User: The target is a cyclophilin-like domain-containing protein from Coriobacteriales.

Target sequence: MRVTMEFDAVAVPVELNDSPAAQALLQHLPLRLSMNGSSVGCCGQLPFALPHDAAQLHDGWADGDLNYKPAGDWLALFFDDEENSARYGGQVTLGHVTGPLGPLRDLAGEHAARIVATGEDGVAGASAREGVHVSVEAPASG

Starting minibinder: NNLSPAEREQMKIKLKEIKEKVKKDPKAHKLDLFKAQMEYTPKASPEQKKEFFSIAKEIEKLL

The predicted pose of the binder on its target:
């Protein structure tokens, strides 16, 4: 499932994976979140916990990862310094940026971020598996 | 959300320590600044966040 993360002047596409945390995040969209940018990433605390499997917790990141840290409910989008990331642990990966990372390097400081589902017009971003009967479905526009 | 005077002083000391480490080895210490952000900014007032990020910008010039 694809989402868009909007940071004031920058918007980036993110592909979410099938992890329990990623799927739960989808149920909270659209979501507004204060996020703070630095030289390695942008982070902010979710106002809720996400479910996760302890086996999925890991150290480090790949540049472009969207990660969730249960201790503190941190959502972080990383865009640099993956080679020195091993000291940052206790996180699960929710997805990965599918566009260029360069625009993210200008996000120093505090931003009002917005996360929205992409790819379906006017229909909830989740599939019909939540009991919604889908009678009309618009095709995704490219 | 407001850092106590002691917490604000700890934040400033930590940032000075990070600045000195970055001067010696810039690539090795980018994460330290990110972790300081996570440690101090959630409890910080808007003015204290501006203080943090003002100092962080000085450190980022060394990176």
């Amino acid at each position: 499932m694809r989402v868009t993360m909007e940071f004031d002047a920058v918007a980036v596409p993110v592909e979410l994976n099938d992890s329990p945390a990623a799927q739960a995040l989808l149920q909270h969209l659209p979501l507004r979140l204060s996020m703070n940018g630095s030289s390695v990433g942008c982070c902010g605390q979710l106002p809720f916990a996400l479910p996760h499997d302890a086996a999925q917790l890991h150290d480090g990141w790949a540049d472009g990862d969207l990660n969730y840290k249960p201790a503190g409910d941190w959502l972080a989008l990383f865009f640099d310094d993956e080679e020195n990331s091993a000291r940052y642990g206790g996180q699960v990966t929710l997805g990965h940026v599918t566009g260029p990372l360069g625009p993210l390097r200008d996000l120093a400081g505090e931003h009002a971020a917005r996360i929205v589902a992409t790819g379906e017009d006017g229909v909830a971003g989740a599939s019909a598996r939540e009991g919604v009967h889908v009678s009309v479905e618009a095709p995704a526009s490219g | 959300n407001n850092l106590s005077p002691a917490e604000r002083e700890q934040m400033k000391i930590k940032l000075k320590e990070i600045k000195e480490k970055v001067k010696k080895d810039p690539k090795a210490h980018k994460l330290d600044l990110f972790k300081a952000q996570m440690e101090y900014t959630p409890k910080a007032s808007p003015e204290q966040k501006k203080e943090f990020f003002s100092i962080a910008k000085e450190i980022e010039k060394l990176l």

Advisor: Every structure and outcome here reflects a computed prediction of the interface, not a laboratory measurement.

User: The first round is D32→Q + M38→L. In the binder's second helix, D32 forms a salt bridge with target R87, and M38 rests against target W74 and Y88. Does the pair help or hurt?

Advisor: It hurts predicted binding badly, so the starting design remains the template. The variant cannot be placed on the target with confidence. Losing the charge pair or putting a branched side chain at 38 could be responsible, but this round cannot separate them.

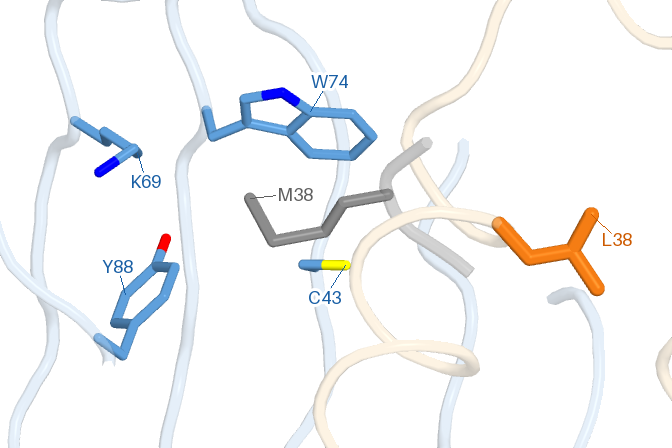
M38→L is overlaid on the earlier design's pose, with the old side chain gray, the new one orange, and target C43, K69, W74 and Y88 blue. In every panel, a dashed line is a polar contact in that particular model; the discussion ignores those that don't recur across predictions.

User: K57, in the binder's third helix, has no steady target contact. What does K57→R do to the strength of the complex?

Advisor: Nothing notable is predicted, and the template stays. Arginine keeps the positive charge and likewise finds no lasting partner.

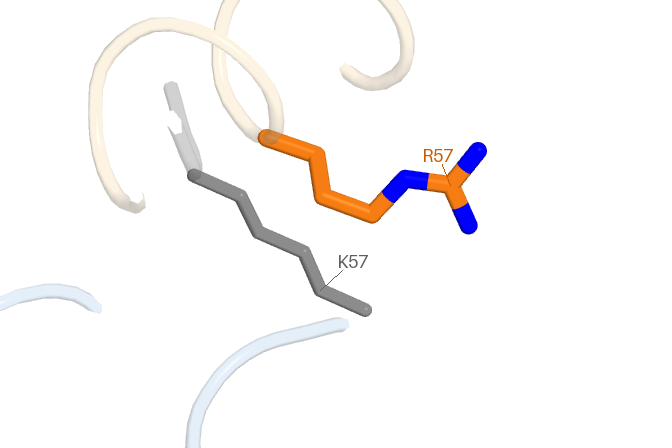
K57→R is shown with no target residue close enough to draw.

User: Binder loop residue K27 hydrogen-bonds through its backbone to target N84. Is K27→N an upgrade or a downgrade?

Advisor: Neither; it is a predicted sideways move and is not kept. Asparagine makes the same backbone bond, so the side chain probably matters little.

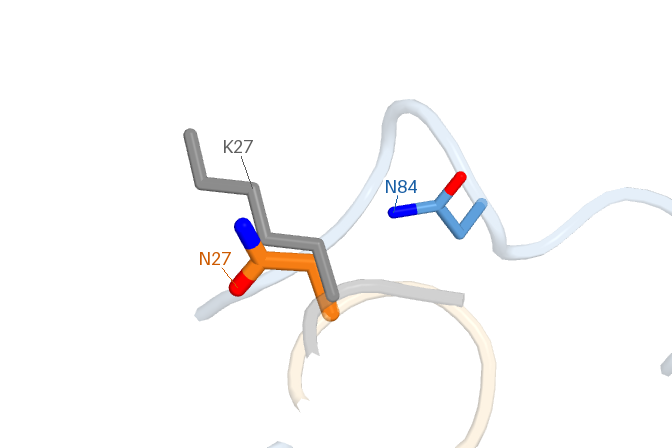
K27→N is shown beside target N84.

User: Back to the binder's D32, paired with target R87, and its M38, against target W74 and Y88. With D32→E + M38→E, would the complex be more or less stable?

Advisor: About equally stable, as modelled, so neither edit is adopted. Binder E32 only grazes target R87. Binder E38 keeps the aromatic contacts, hydrogen-bonds to target Y88 and forms a salt bridge with target K69. A gain at 38 may offset a loss at 32, though neither is tested alone.

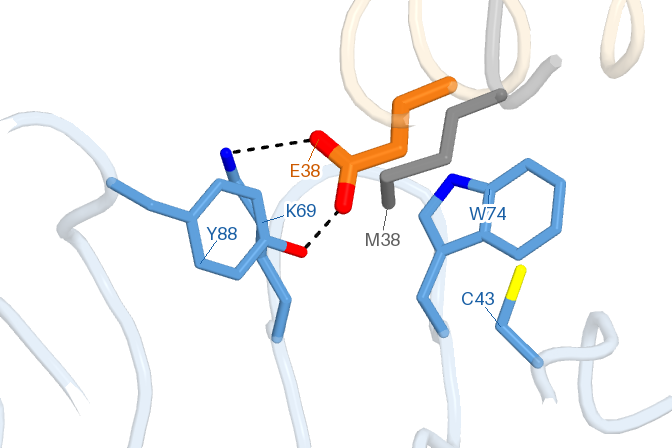
M38→E is shown with target C43, K69, W74 and Y88.

User: F34, in the binder's second helix, nestles against target V40, C43, F78 and Y88. How would you describe the impact of F34→L on binding?

Advisor: Negligible, by the prediction, and the template is unchanged. The smaller leucine loses target V40 but still touches the rest, apparently enough coverage for this hydrophobic patch.

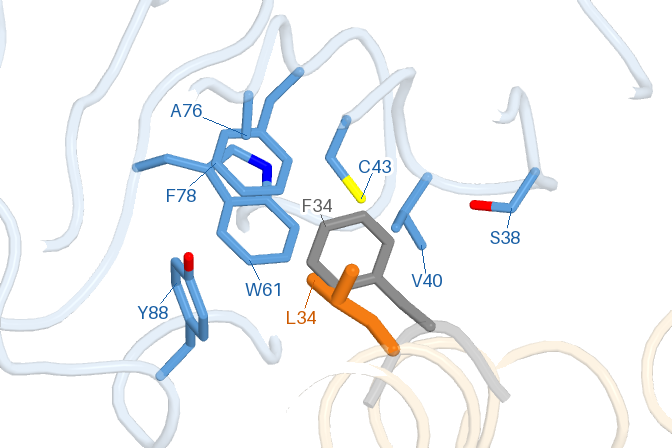
F34→L is shown among target residues including V40, C43, F78 and Y88.

User: Can you tell me how binding shifts, if at all, with F34→M against that same patch?

Advisor: Predicted binding shifts upward, and this becomes the template. Methionine keeps all of phenylalanine's partners. Binder Q37 now reaches target W74 and binder M38 reaches target C43, while the binder's loop loses contacts with target N84 and V40. A flexible, unbranched chain may fill the patch while letting the helix settle better.

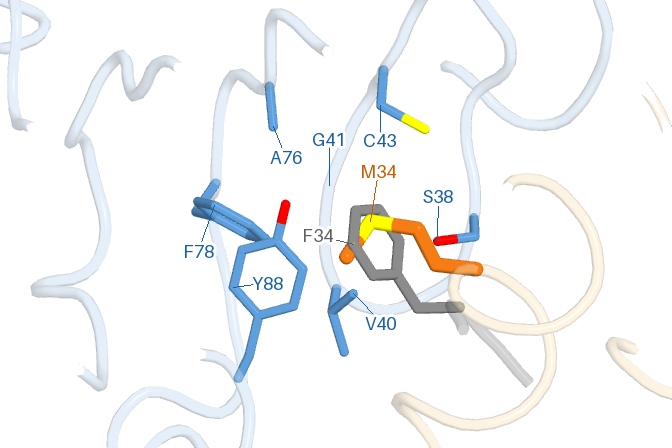
F34→M is shown among target residues including V40, C43, F78 and Y88.

User: Binder P42, further along that helix, lies against target Q45 and W74. Does P42→Q help or hurt?

Advisor: It hurts in the prediction, so proline stays. Glutamine touches target Q45, but both it and binder Q37 lose target W74. Proline's compact, rigid ring probably suits the tryptophan surface better.

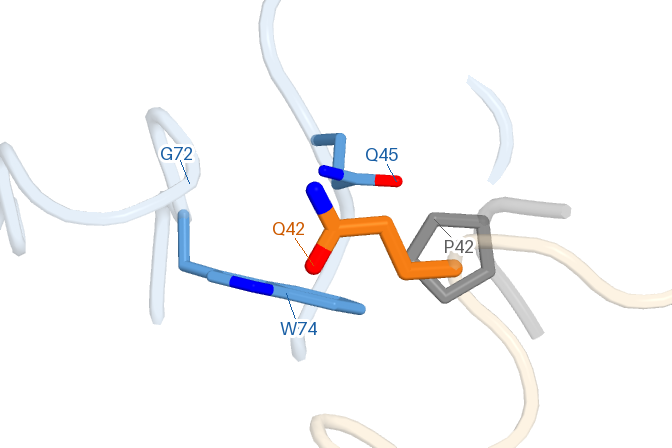
P42→Q is shown with target Q45, G72 and W74.

User: The backbone of binder loop residue A28 hydrogen-bonds to target R87, and F53 in the binder's third helix touches target N36. What does A28→G + F53→L do to the strength of the complex?

Advisor: Nothing notable is expected, and the template holds. Glycine keeps the backbone bond, while leucine touches target N36 and E110. Neither the methyl group nor the aromatic ring seems essential.

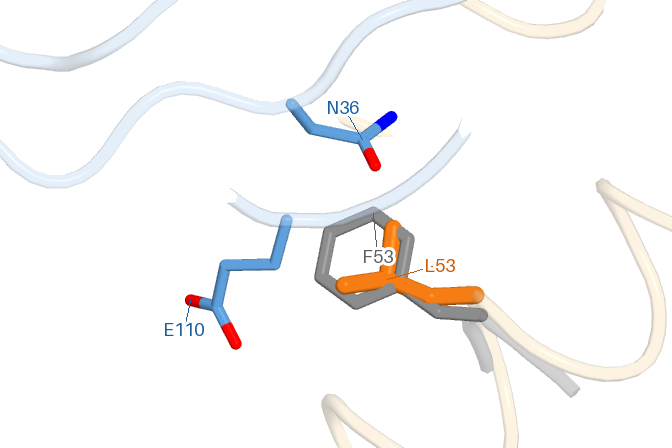
F53→L is shown with target N36 and E110.

User: Binder M38 now contacts target C43, W74 and Y88. Is M38→Q an upgrade or a downgrade?

Advisor: A predicted upgrade, and it joins F34→M in the template. Glutamine gives up target C43 but stays against W74 and Y88, adding a hydrogen bond to that tyrosine. The site seems to reward a chain of methionine's reach with a polar tip.

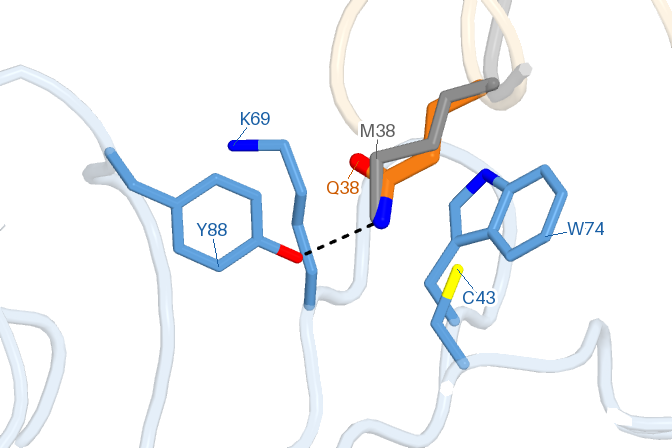
M38→Q is shown with target C43, K69, W74 and Y88.

User: Binder loop residue K30 touches target S39 and D81 and forms a salt bridge with target D80. The binder's terminal L63 just brushes target S39. Would K30→L + L63→R make the complex more or less stable?

Advisor: Far less stable, as computed, so both edits are dropped. Binder L30 only skims target S39 and V40. Binder R63 hydrogen-bonds to the backbone of target S39 and pairs with target D80. Removing lysine from this acidic loop plausibly costs more than arginine restores, but the edits are not isolated.

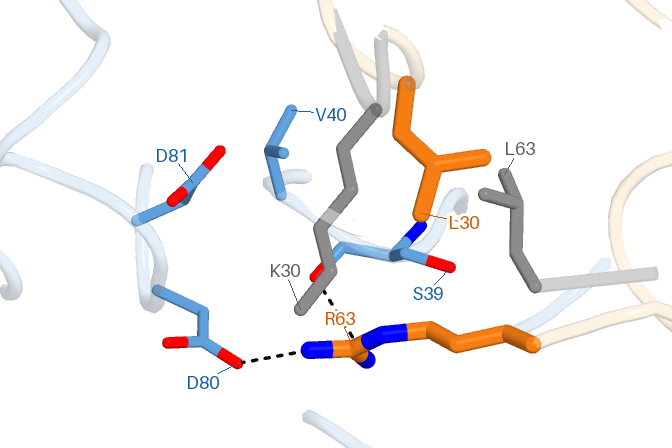
K30→L + L63→R is shown with target S39, V40, D80 and D81.

User: Q37, in the binder's second helix, leans on target W74. How would you describe the impact of Q37→L?

Advisor: Negative, according to the prediction, so glutamine stays. Leucine keeps target W74 and adds target N36, so lost packing does not explain it. An amide may simply suit the polar surroundings of that asparagine better.

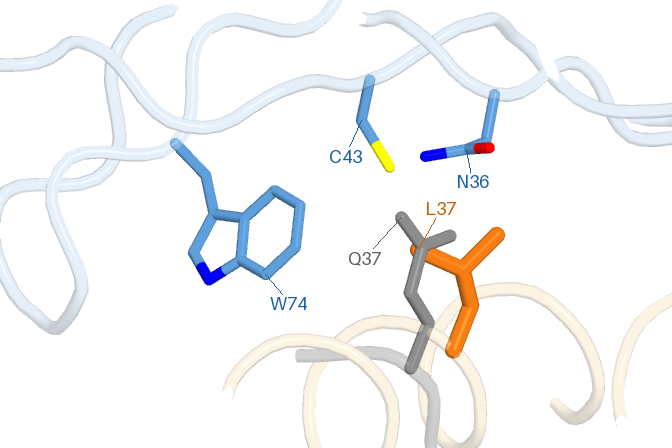
Q37→L is shown with target N36, C43 and W74.

User: Binder K57 still lacks a steady partner. How does binding shift, if at all, with K57→R on the current template?

Advisor: Predicted binding doesn't shift, and the edit is left out. Arginine again makes no lasting contact with the target.

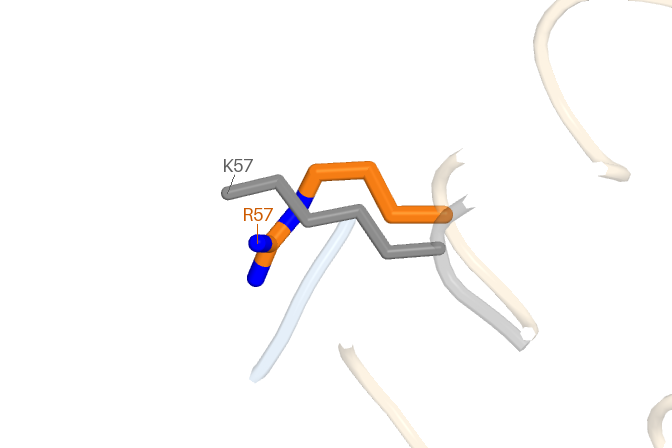
K57→R is shown with no target residue within drawing distance.

User: Binder Q38 sits against target W74 and Y88, hydrogen-bonding to the latter. Does Q38→L help or hurt?

Advisor: It hurts modelled binding greatly, and the template keeps glutamine. Leucine touches target K69, W74 and Y88 but cannot make the hydrogen bond. It likely crowds the lysine's charge and the tyrosine's hydroxyl without offering either a partner. This also suggests that leucine contributes to the first round's result.

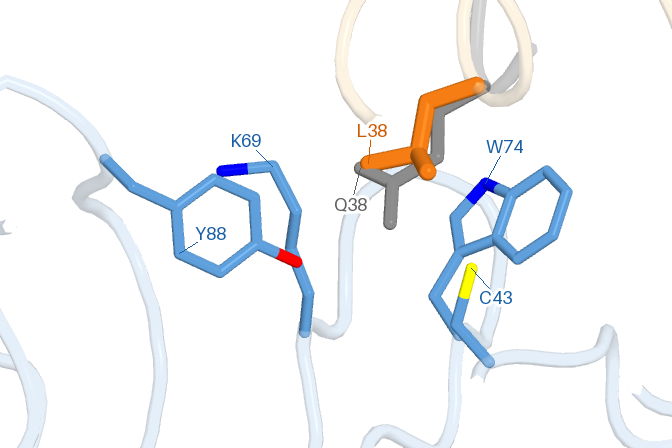
Q38→L is shown with target C43, K69, W74 and Y88.

User: What does Q38→V, replacing the same hydrogen-bonding glutamine, do to the strength of the complex?

Advisor: It is predicted to weaken it, so the template stands. Valine touches only target W74, and binder F53 loses target E110. Valine appears too short to reach target Y88 and has no polar tip to offer it.

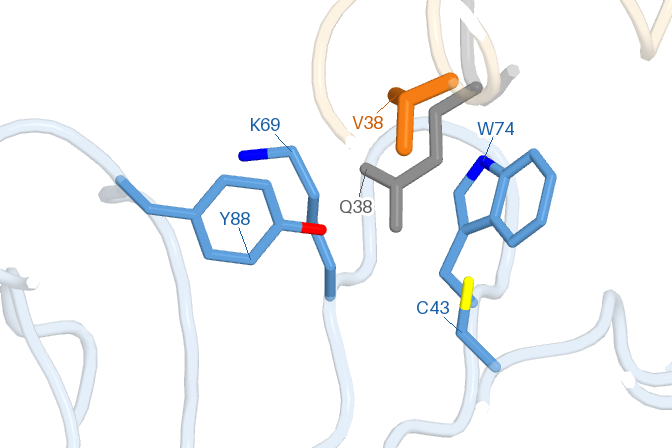
Q38→V is shown with target C43, K69, W74 and Y88.

User: Neither K19, in the binder's first helix, nor its K57 holds a steady target contact. Is K19→E + K57→R an upgrade or a downgrade?

Advisor: An upgrade in the prediction, and both edits enter the template. Neither new residue touches the target steadily, so the contacts do not explain the gain. K57→R alone is neutral on the same template, which points to K19→E or the combination, perhaps acting through charge interactions within the binder.

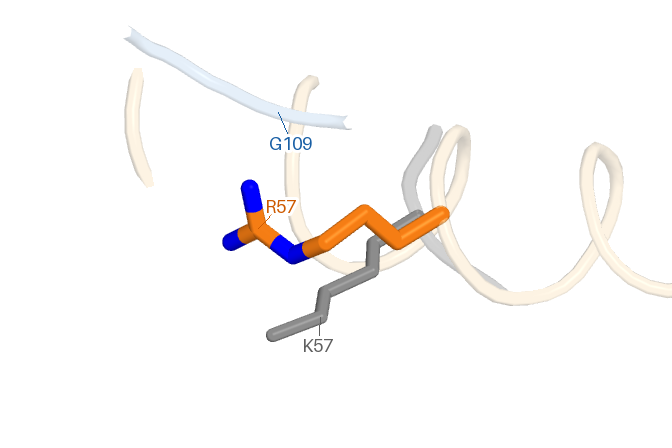
K57→R is shown with target G109.

User: Binder loop residue A28 now only grazes target R87. With A28→M, would the complex be more or less stable?

Advisor: About equally stable, as computed, so alanine stays. Methionine reaches target N84, but a greasy chain against a polar loop residue probably adds little.

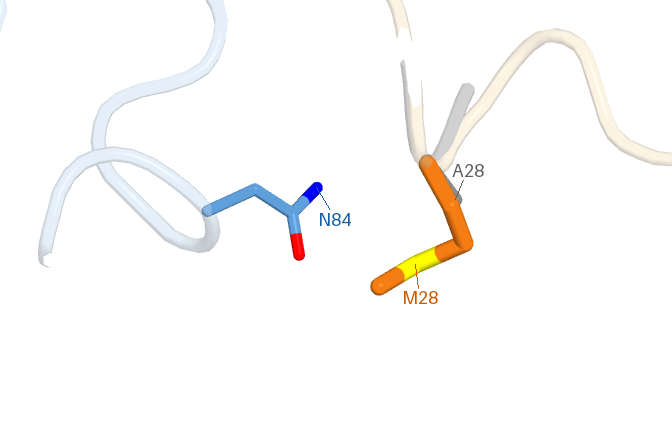
A28→M is shown beside target N84.

User: Which design is best overall?

Advisor: The one carrying K19→E + F34→M + M38→Q + K57→R. It is predicted to bind far better than the start, and its interface is modelled with confidence.

Final sequence: NNLSPAEREQMKIKLKEIEEKVKKDPKAHKLDLMKAQQEYTPKASPEQKKEFFSIAREIEKLL

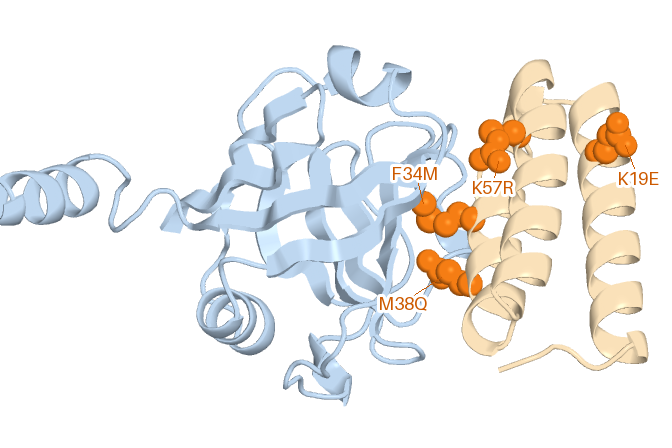
The whole final complex is shown with the target pale blue, the binder pale orange and the side chains that differ from the start as orange spheres.

User: What does this target want from a binder?

Advisor: The predictions favor an interface built on the binder's second helix, with a hydrophobic center. Binder L31 covers target V40, W61, R87 and Y88, while binder M34 covers target V40, G41, C43 and F78. At 34, flexible methionine fares better than phenylalanine, which leucine only matches.

Beside that center, they favor polar side chains with reach. Binder Q38 hydrogen-bonds to target Y88, and in the final design binder Q37 hydrogen-bonds to target N36. Both join the compact binder P42 against target W74.

Around the rim, the modelled interface pairs binder K30 with target D80 and binder D32 with target R87. These charges look worth keeping, though neither is edited alone. From the binder's third helix, E60 bonds to the backbone of target S39 and F53 rests on target N36 and E110. Binder positions 27, 28, 53 and 57 tolerate the edits tried.

The predictions disfavor glutamine at binder position 42, trading the lysine at 30 for leucine alongside an arginine at 63, and branched hydrophobic residues in place of the interface glutamines: leucine at 37, valine at 38 and especially leucine at 38.